# Side-chain swaps in a minibinder against a bacterial hydratase

The target is bacterial 3-alpha,7-alpha,12-alpha-trihydroxy-5-beta-cholest-24-enoyl-CoA hydratase.

Target sequence: MPIDVEAALASELPAHNFAWDEDRVILYQLGLGAGSPPTDPRELAYAYEGNLAVLPSFGTIAAHTSMVEVTSARGVDINWALLLHGEQDLDLKRPIPPSGEVVSRPRIAHIYDKGRAALMVVEVTSTDRRTGELLFTNRSSLFIRGEGGWGGDPGPKASNQAPAREPDHVARSSTLPQQALLYRLSGDKNPLHADPAFAALGGFDRPILHGLCTYGIVCKAAVDAVLGGDPRRVRRYQARFAGVVFPGETVITRMWVTDDKVLLEASVEERDATVLSNAALWMS

Starting binder: SDEELRQLMGFAGFLQLLVELFVRRRWLREGLDVGDRPAFRAAVYDAYREALRQNVKATRELLAQ

Here is the predicted structure of the unmutated complex.
């Protein structure tokens, strides 16, 4: 199916509103495994409204519904079911408040030619509805098989390679057998994450964890280990999805601290398989 | 490889709202009752299934090249 790059980049897409309260944030953070043990003050900060800490990865939830508006783009006549979400890049301009409302404005920011595929970068800018202030911007990199080869810009090379040296921090994050059944209540109701018969169609022996759940688990691990549990210090968080997690598995987050960012890599301990790569979290 | 396929397929279904939106748009155009919750849920499930089947096929073709 053809992509008209110029028309796609020029498309104006409808805005989308999303409101949340503390319970919405708490549900999301419980869905990442926060609150265990439930009496640890550092964990309770993610799960109790008294002094609620808001992980920046909640910005992916707050902007999620606006992604549907990409189907309104001009010059993009593709099978939307065939997209692969390869990378997520979240830029924080302000801490996410425990409750609020954003207006999210999607646009197609880049279309790169990867030869046998196109890479479409969808950027969603989310502003506080009351103040108009920019809170965060999401960039989702989507692979579209069969749409490349026009000789266009191949885009930037992969970055944020994990260093060869020993990590500065290693975190272990257990996941519950029912983790995906909890996380899905934050919006992503794809039966791949719940229905064993559906998972079998994808070649999995059981339902898999959401990639964005793993993204949030790794975010929390970095905030806890490197930022003293203060999520307000995160300025940007970018990662490439590299593999699946089965609920009940243990996520190992390896962290390398540099002057301006934490380089990240995550794997599942039980299978020694990389699940999140080429990743970094920038901090103040 | 089968492990590479599994790794890539973990990303295929995050666009839940697009699948439901496509089914809803089609039903409204065809005059079907989107308030018939069991029927609408079944149609959405079938659309997810077809999308997954297409993604598995496309991903295997990508990995074979």
């Amino acid at each position: 199916m053809p992509i008209d790059v110029e028309a796609a980049l020029a498309s104006e897409l409808p805005a989308h509103n999303f409101a949340w309260d503390e319970d919405r944030v708490i549900l999301y953070q419980l869905g990442l495994g926060a609150g265990s043990p439930p009496t640890d003050p550092r964990e309770l900060a993610y799960a109790y409204e008294g002094n609620l800490a808001v992980l920046p990865s909640f910005g992916t939830i707050a902007a999620h519904t606006s992604m549907v508006e990409v189907t309104s783009a001009r010059g993009v006549d593709i099978n939307w079911a065939l997209l692969l979400h390869g990378e997520q890049d979240l830029d924080l301009k302000r801490p996410i408040p425990p409750s609020g409302e954003v207006v999210s404005r999607p646009r197609i920011a880049h279309i790169y030619d990867k030869g046998r595929a196109a890479l479409m970068v969808v950027e969603v800018t989310s502003t506080d509805r009351r103040t108009g202030e920019l809170l965060f911007t999401n960039r989702s990199s989507l692979f579209i098989r069969g749409e490349g080869g026009w000789g266009g810009d191949p885009g930037p090379k992969a970055s944020n390679q994990a260093p060869a040296r020993e990590p500065d921090h290693v975190a272990r994050s257990s996941t519950l057998p029912q983790q995906a059944l909890l996380y899905r209540l934050s919006g992503d109701k794809n039966p791949l994450h719940a229905d064993p018969a559906f998972a079998a169609l994808g070649g999995f022996d059981r339902p898999i964890l959401h990639g964005l759940c793993t993204y949030g688990i790794v975010c929390k691990a970095a905030v806890d280990a490197v930022l003293g549990g203060d999520p307000r210090r995160v300025r940007r968080y970018q990662a490439r999805f590299a593999g699946v997690v089965f609920p009940g598995e243990t996520v190992i987050t390896r962290m390398w601290v540099t002057d301006d960012k934490v380089l990240l890599e995550a794997s599942v301990e039980e299978r020694d398989a990389t699940v999140l790569s080429n990743a970094a979290l920038w901090m103040s | 490889s089968d492990e590479e396929l599994r790794q890539l397929m973990g990303f295929a279904g995050f666009l839940q709202l697009l699948v439901e939106l496509f089914v809803r748009r089609r039903w409204l155009r065809e005059g079907l009752d989107v308030g018939d919750r069991p029927a609408f849920r079944a149609a959405v499930y079938d659309a997810y299934r077809e999308a997954l089947r297409q993604n598995v096929k496309a991903t295997r073709e990508l990995l074979a090249q």

Every structure and change in binding described here is predicted, not measured.

## Step 1: L52K

Binder L52, in helix 2, rests against target F198, L201 and G202. Is a swap to lysine worth making?

Result: Probably not; binding is predicted to fall. The variant has no reliable pose, so its contacts are uncertain, but a charge likely suits this nonpolar patch poorly. The starting design remains the reference, the best so far.

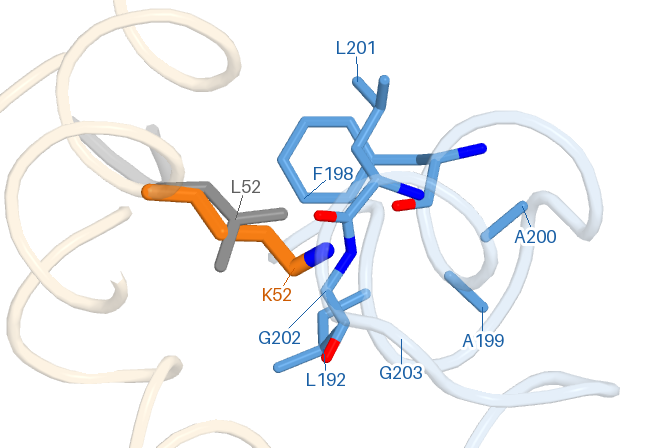
L52K overlaid on the earlier pose near target F198, L201 and G202, with the old side chain gray, the new orange and target residues blue. Dashes in these pictures mark polar contacts in a single prediction; the text follows the consensus of the predictions, so the two can differ.

## Step 2: L15S

Binder L15, in helix 1, touches target L83. Does serine here make a weaker binder?

Result: Not weaker, just about equivalent in the prediction. S15 hydrogen-bonds to the backbone of target A81 and L83, perhaps offsetting the lost nonpolar bulk. The reference stays.

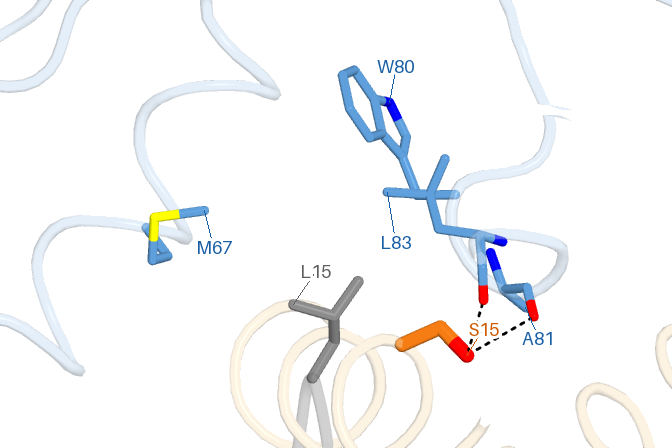
L15S beside target A81 and L83.

## Step 3: Q16Y

Binder Q16, in helix 1, lies against target D188 and K189. If built, would the tyrosine variant beat the reference?

Result: Most likely, yes, and by a large predicted margin. Y16 lies along target K189, N190 and P191, where its ring plausibly offers a broader packing surface. Hydrogen bonds shift elsewhere too: binder Y48 gains one to target N190, while binder Y45 loses one to target D195. Q16Y is carried forward.

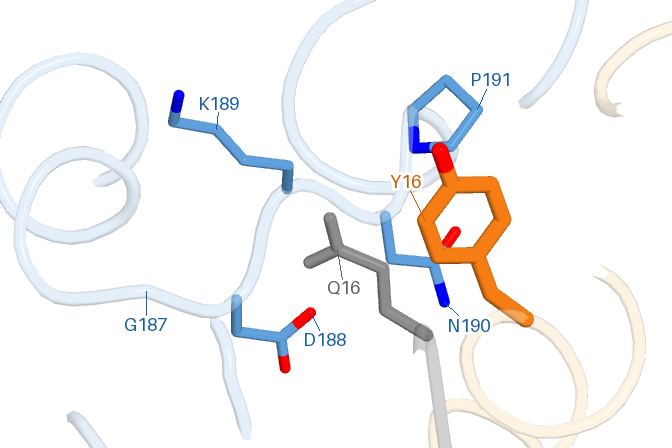
Q16Y beside target D188, K189, N190 and P191.

## Step 4: N55S and L62F

In helix 2, binder N55 hydrogen-bonds to the target's A81 backbone and R145, while binder L62 touches that same arginine. Is this pair of swaps affinity-enhancing, affinity-reducing or neutral?

Result: Affinity-enhancing, as modelled. S55 keeps the bond to target A81 but not to R145. F62 packs against target R116 and R145, and its backbone hydrogen-bonds to R116. Aromatic rings often pair well with arginine, but neither swap is tested alone, so neither gets the credit. Both enter the reference.

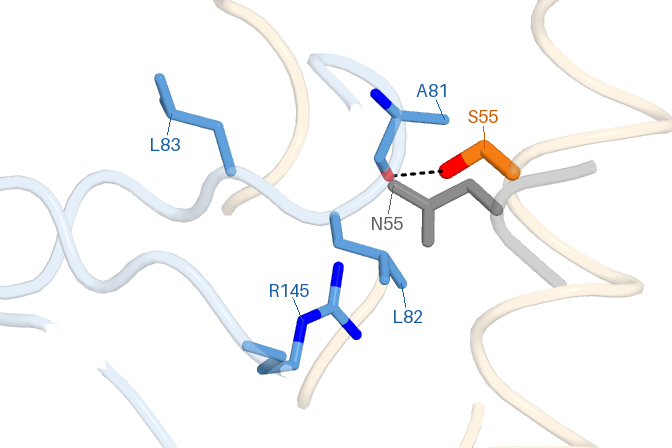
N55S beside target A81 and R145.

## Step 5: R25Y

Binder R25, in helix 1, only grazes target T71 and S72. Up, down or flat: where does binding go with tyrosine?

Result: Down, by prediction. Y25 finds no lasting contact, and binder L52 loses touch with target G202. A rigid ring may reach this polar spot less easily, though such faint contacts explain little. The reference keeps R25.

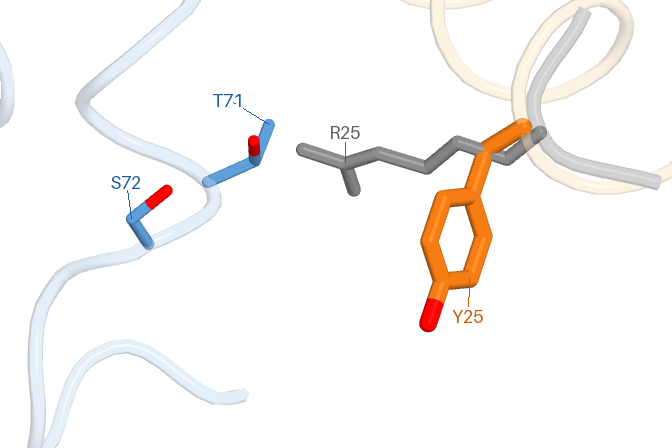
R25Y near target T71 and S72.

## Step 6: A58L and F62D

In helix 2, binder A58 touches target L82, and binder F62 lies against target R116 and R145. Do these swaps leave binding better or worse?

Result: Neither; predicted binding is about equal. L58 still meets target L82, and D62 forms a salt bridge with target R116. Charge pairing may substitute for ring packing, although the two swaps cannot be separated here. Neither is kept.

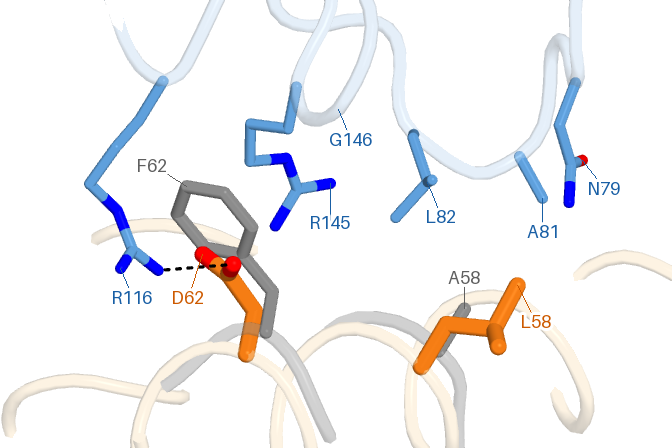
A58L and F62D near target L82, R116 and R145.

## Step 7: F14L and T59N

Binder F14, in helix 1, nestles among target M67, V68, V70 and L83. Binder T59, in helix 2, hydrogen-bonds to target R145. Are these swaps worthwhile?

Result: Not for binding; little change is expected. L14 touches target M67, L83 and L142, and N59 keeps the hydrogen bond. Each replacement seems to do its predecessor's job, and the reference stands.

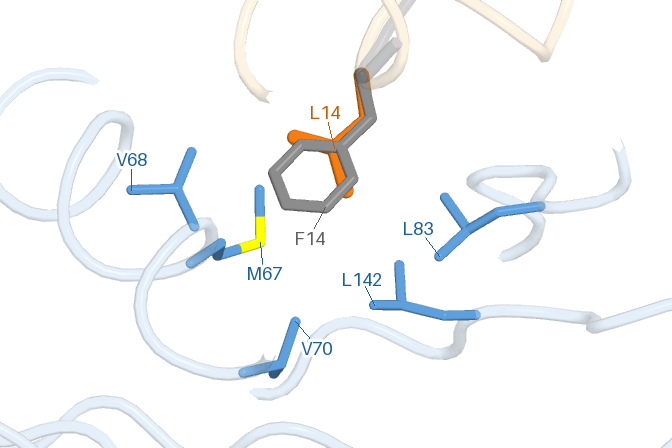
F14L among target M67, V68, V70, L83 and L142.

## Step 8: A58Y

Binder A58 offers only a methyl group to target L82. Would a bulky tyrosine weaken binding?

Result: No, the two are predicted to be about equivalent. Y58 touches the same leucine and gains no partner, which suggests room for bulk but no reward for it. A58 stays.

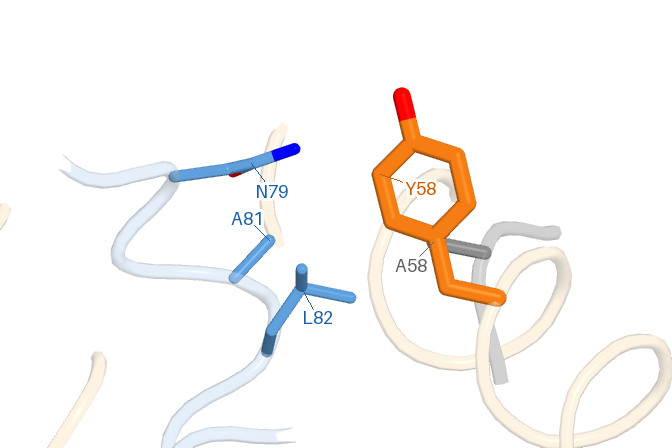
A58Y beside target N79, A81 and L82.

## Step 9: F14M

Binder F14 again starts against target M67, V68, V70 and L83. Assuming a methionine variant were made, would it outdo the reference?

Result: Probably not; they are predicted to be even. Like leucine, M14 contacts target M67, L83 and L142, so this patch appears to accept several nonpolar shapes. F14 stays.

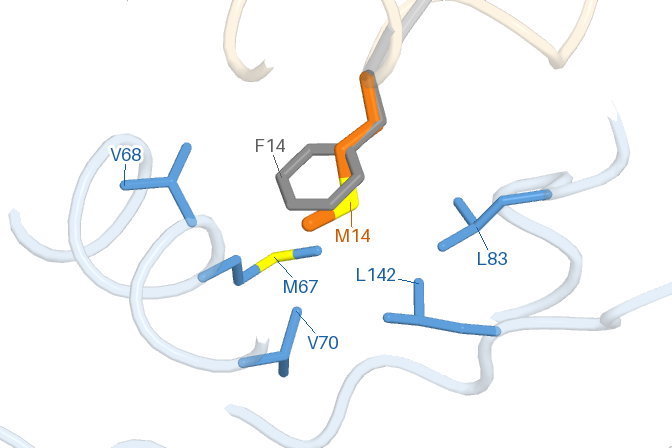
F14M among target M67, V68, V70, L83 and L142.

## Step 10: L17E

Binder L17, in helix 1, sits against target H64 and V68. Should glutamate be classed as enhancing affinity, reducing it or neutral?

Result: Neutral, as computed. E17 hydrogen-bonds to target H64 but lies near the like charge of target D188, and binder F14 shifts its contacts. Gains and costs may cancel. The reference is unchanged.

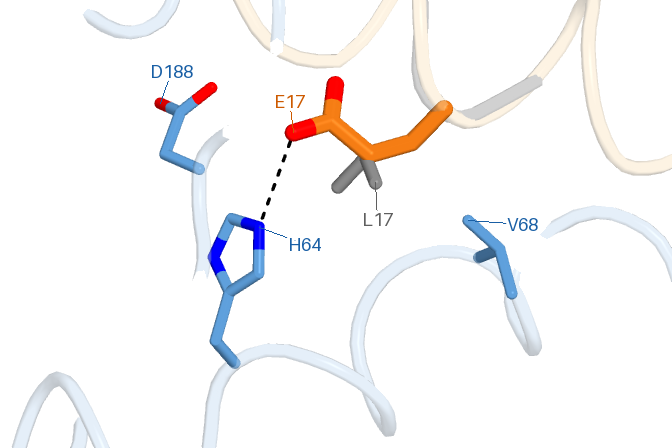
L17E near target H64, V68 and D188.

## Step 11: F11K

Binder F11, in helix 1, contacts target F241, A242 and G243, and shares a backbone-to-backbone hydrogen bond with target H85. With lysine, is binding up, down or flat?

Result: Up, in the prediction. K11 keeps the backbone bond and packs against target L84 and F241. Its flexible hydrocarbon stem may fit better than the ring, but no salt bridge appears, and the contacts do not fully explain the gain. F11K joins the reference.

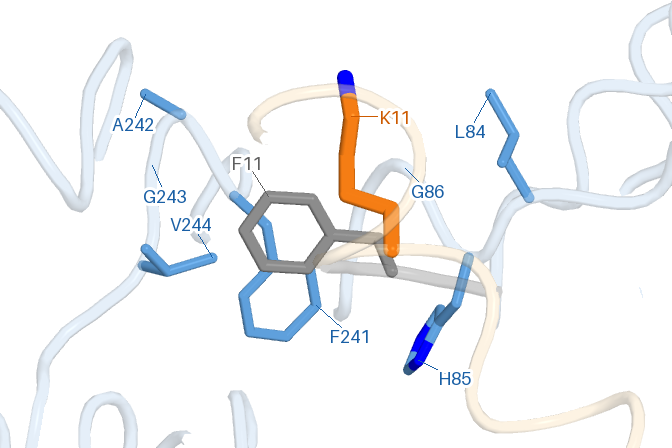
F11K beside target L84, H85, F241, A242 and G243.

## Step 12: Y16I and R25K

Binder Y16 spans target K189, N190 and P191, and in this reference binder R25 hydrogen-bonds to target T71. Is binding better or worse after both swaps?

Result: Far worse, by prediction. I16 touches only target N190. K25 makes a salt bridge with target E69 and a hydrogen bond to target S72, while binder L18 and F22 lose contact with target W80. Losing the ring is a plausible cause given step 3, but R25K may contribute. Both swaps are dropped.

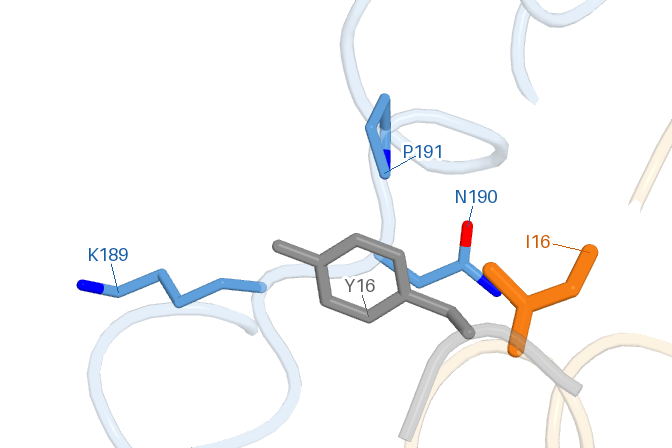
Y16I beside target K189, N190 and P191.

## Step 13: L21Y

Binder L21, in helix 1, leans on target V68 and T71. Is tyrosine worth it?

Result: Not for binding, which is expected to stay about level. Y21 retains only target V68, so the larger side chain apparently adds nothing useful. L21 stays.

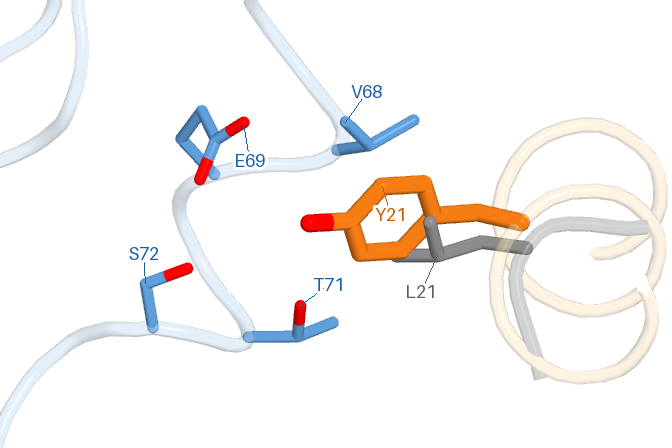
L21Y near target V68 and T71.

## Step 14: L8F

Binder L8, in helix 1, touches target L84. Does phenylalanine make the binder weaker?

Result: Not weaker, merely comparable as modelled. F8 reaches target R145 as well as L84, but an added contact need not bring a predicted gain. L8 stays.

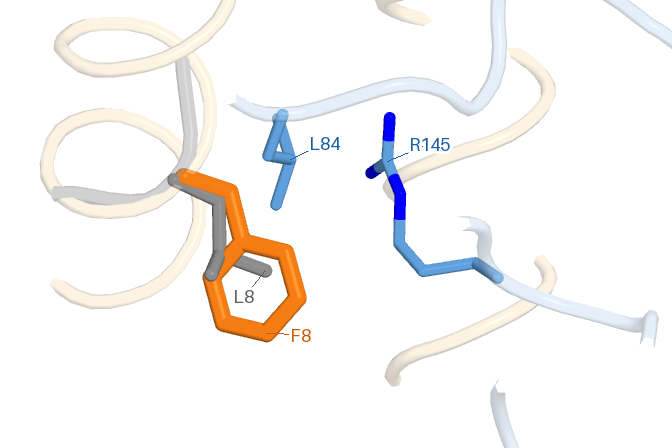
L8F beside target L84 and R145.

## The best design and what the target wants

The best design carries F11K, Q16Y, N55S and L62F. Its interface is confidently modelled, and it is predicted to bind far better than the start.

Final binder: SDEELRQLMGKAGFLYLLVELFVRRRWLREGLDVGDRPAFRAAVYDAYREALRQSVKATREFLAQ

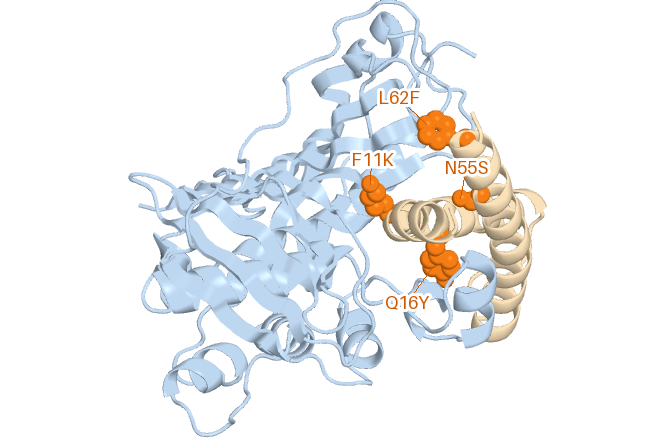
The whole final complex, with the target pale blue, the binder pale orange and side chains that differ from the start as orange spheres.

The predictions most clearly favor tyrosine at binder position 16, against target K189 to P191, and lysine over phenylalanine at position 11, against target L84 and F241. They also favor binder S55 and F62 together, facing target A81, R116 and R145, though aspartate at 62 is tolerated alongside A58L.

Nonpolar packing supports the rest of the modelled interface: binder F14 meets target M67 and L83, binder L18 and F22 meet target W80, and binder L52 meets target L201. Position 14 accepts other nonpolar side chains, while extra bulk at binder positions 8, 21 and 58, or the polar swaps at 15 and 17, bring no predicted benefit. The predictions argue against lysine at 52, tyrosine at 25, and Y16I combined with R25K.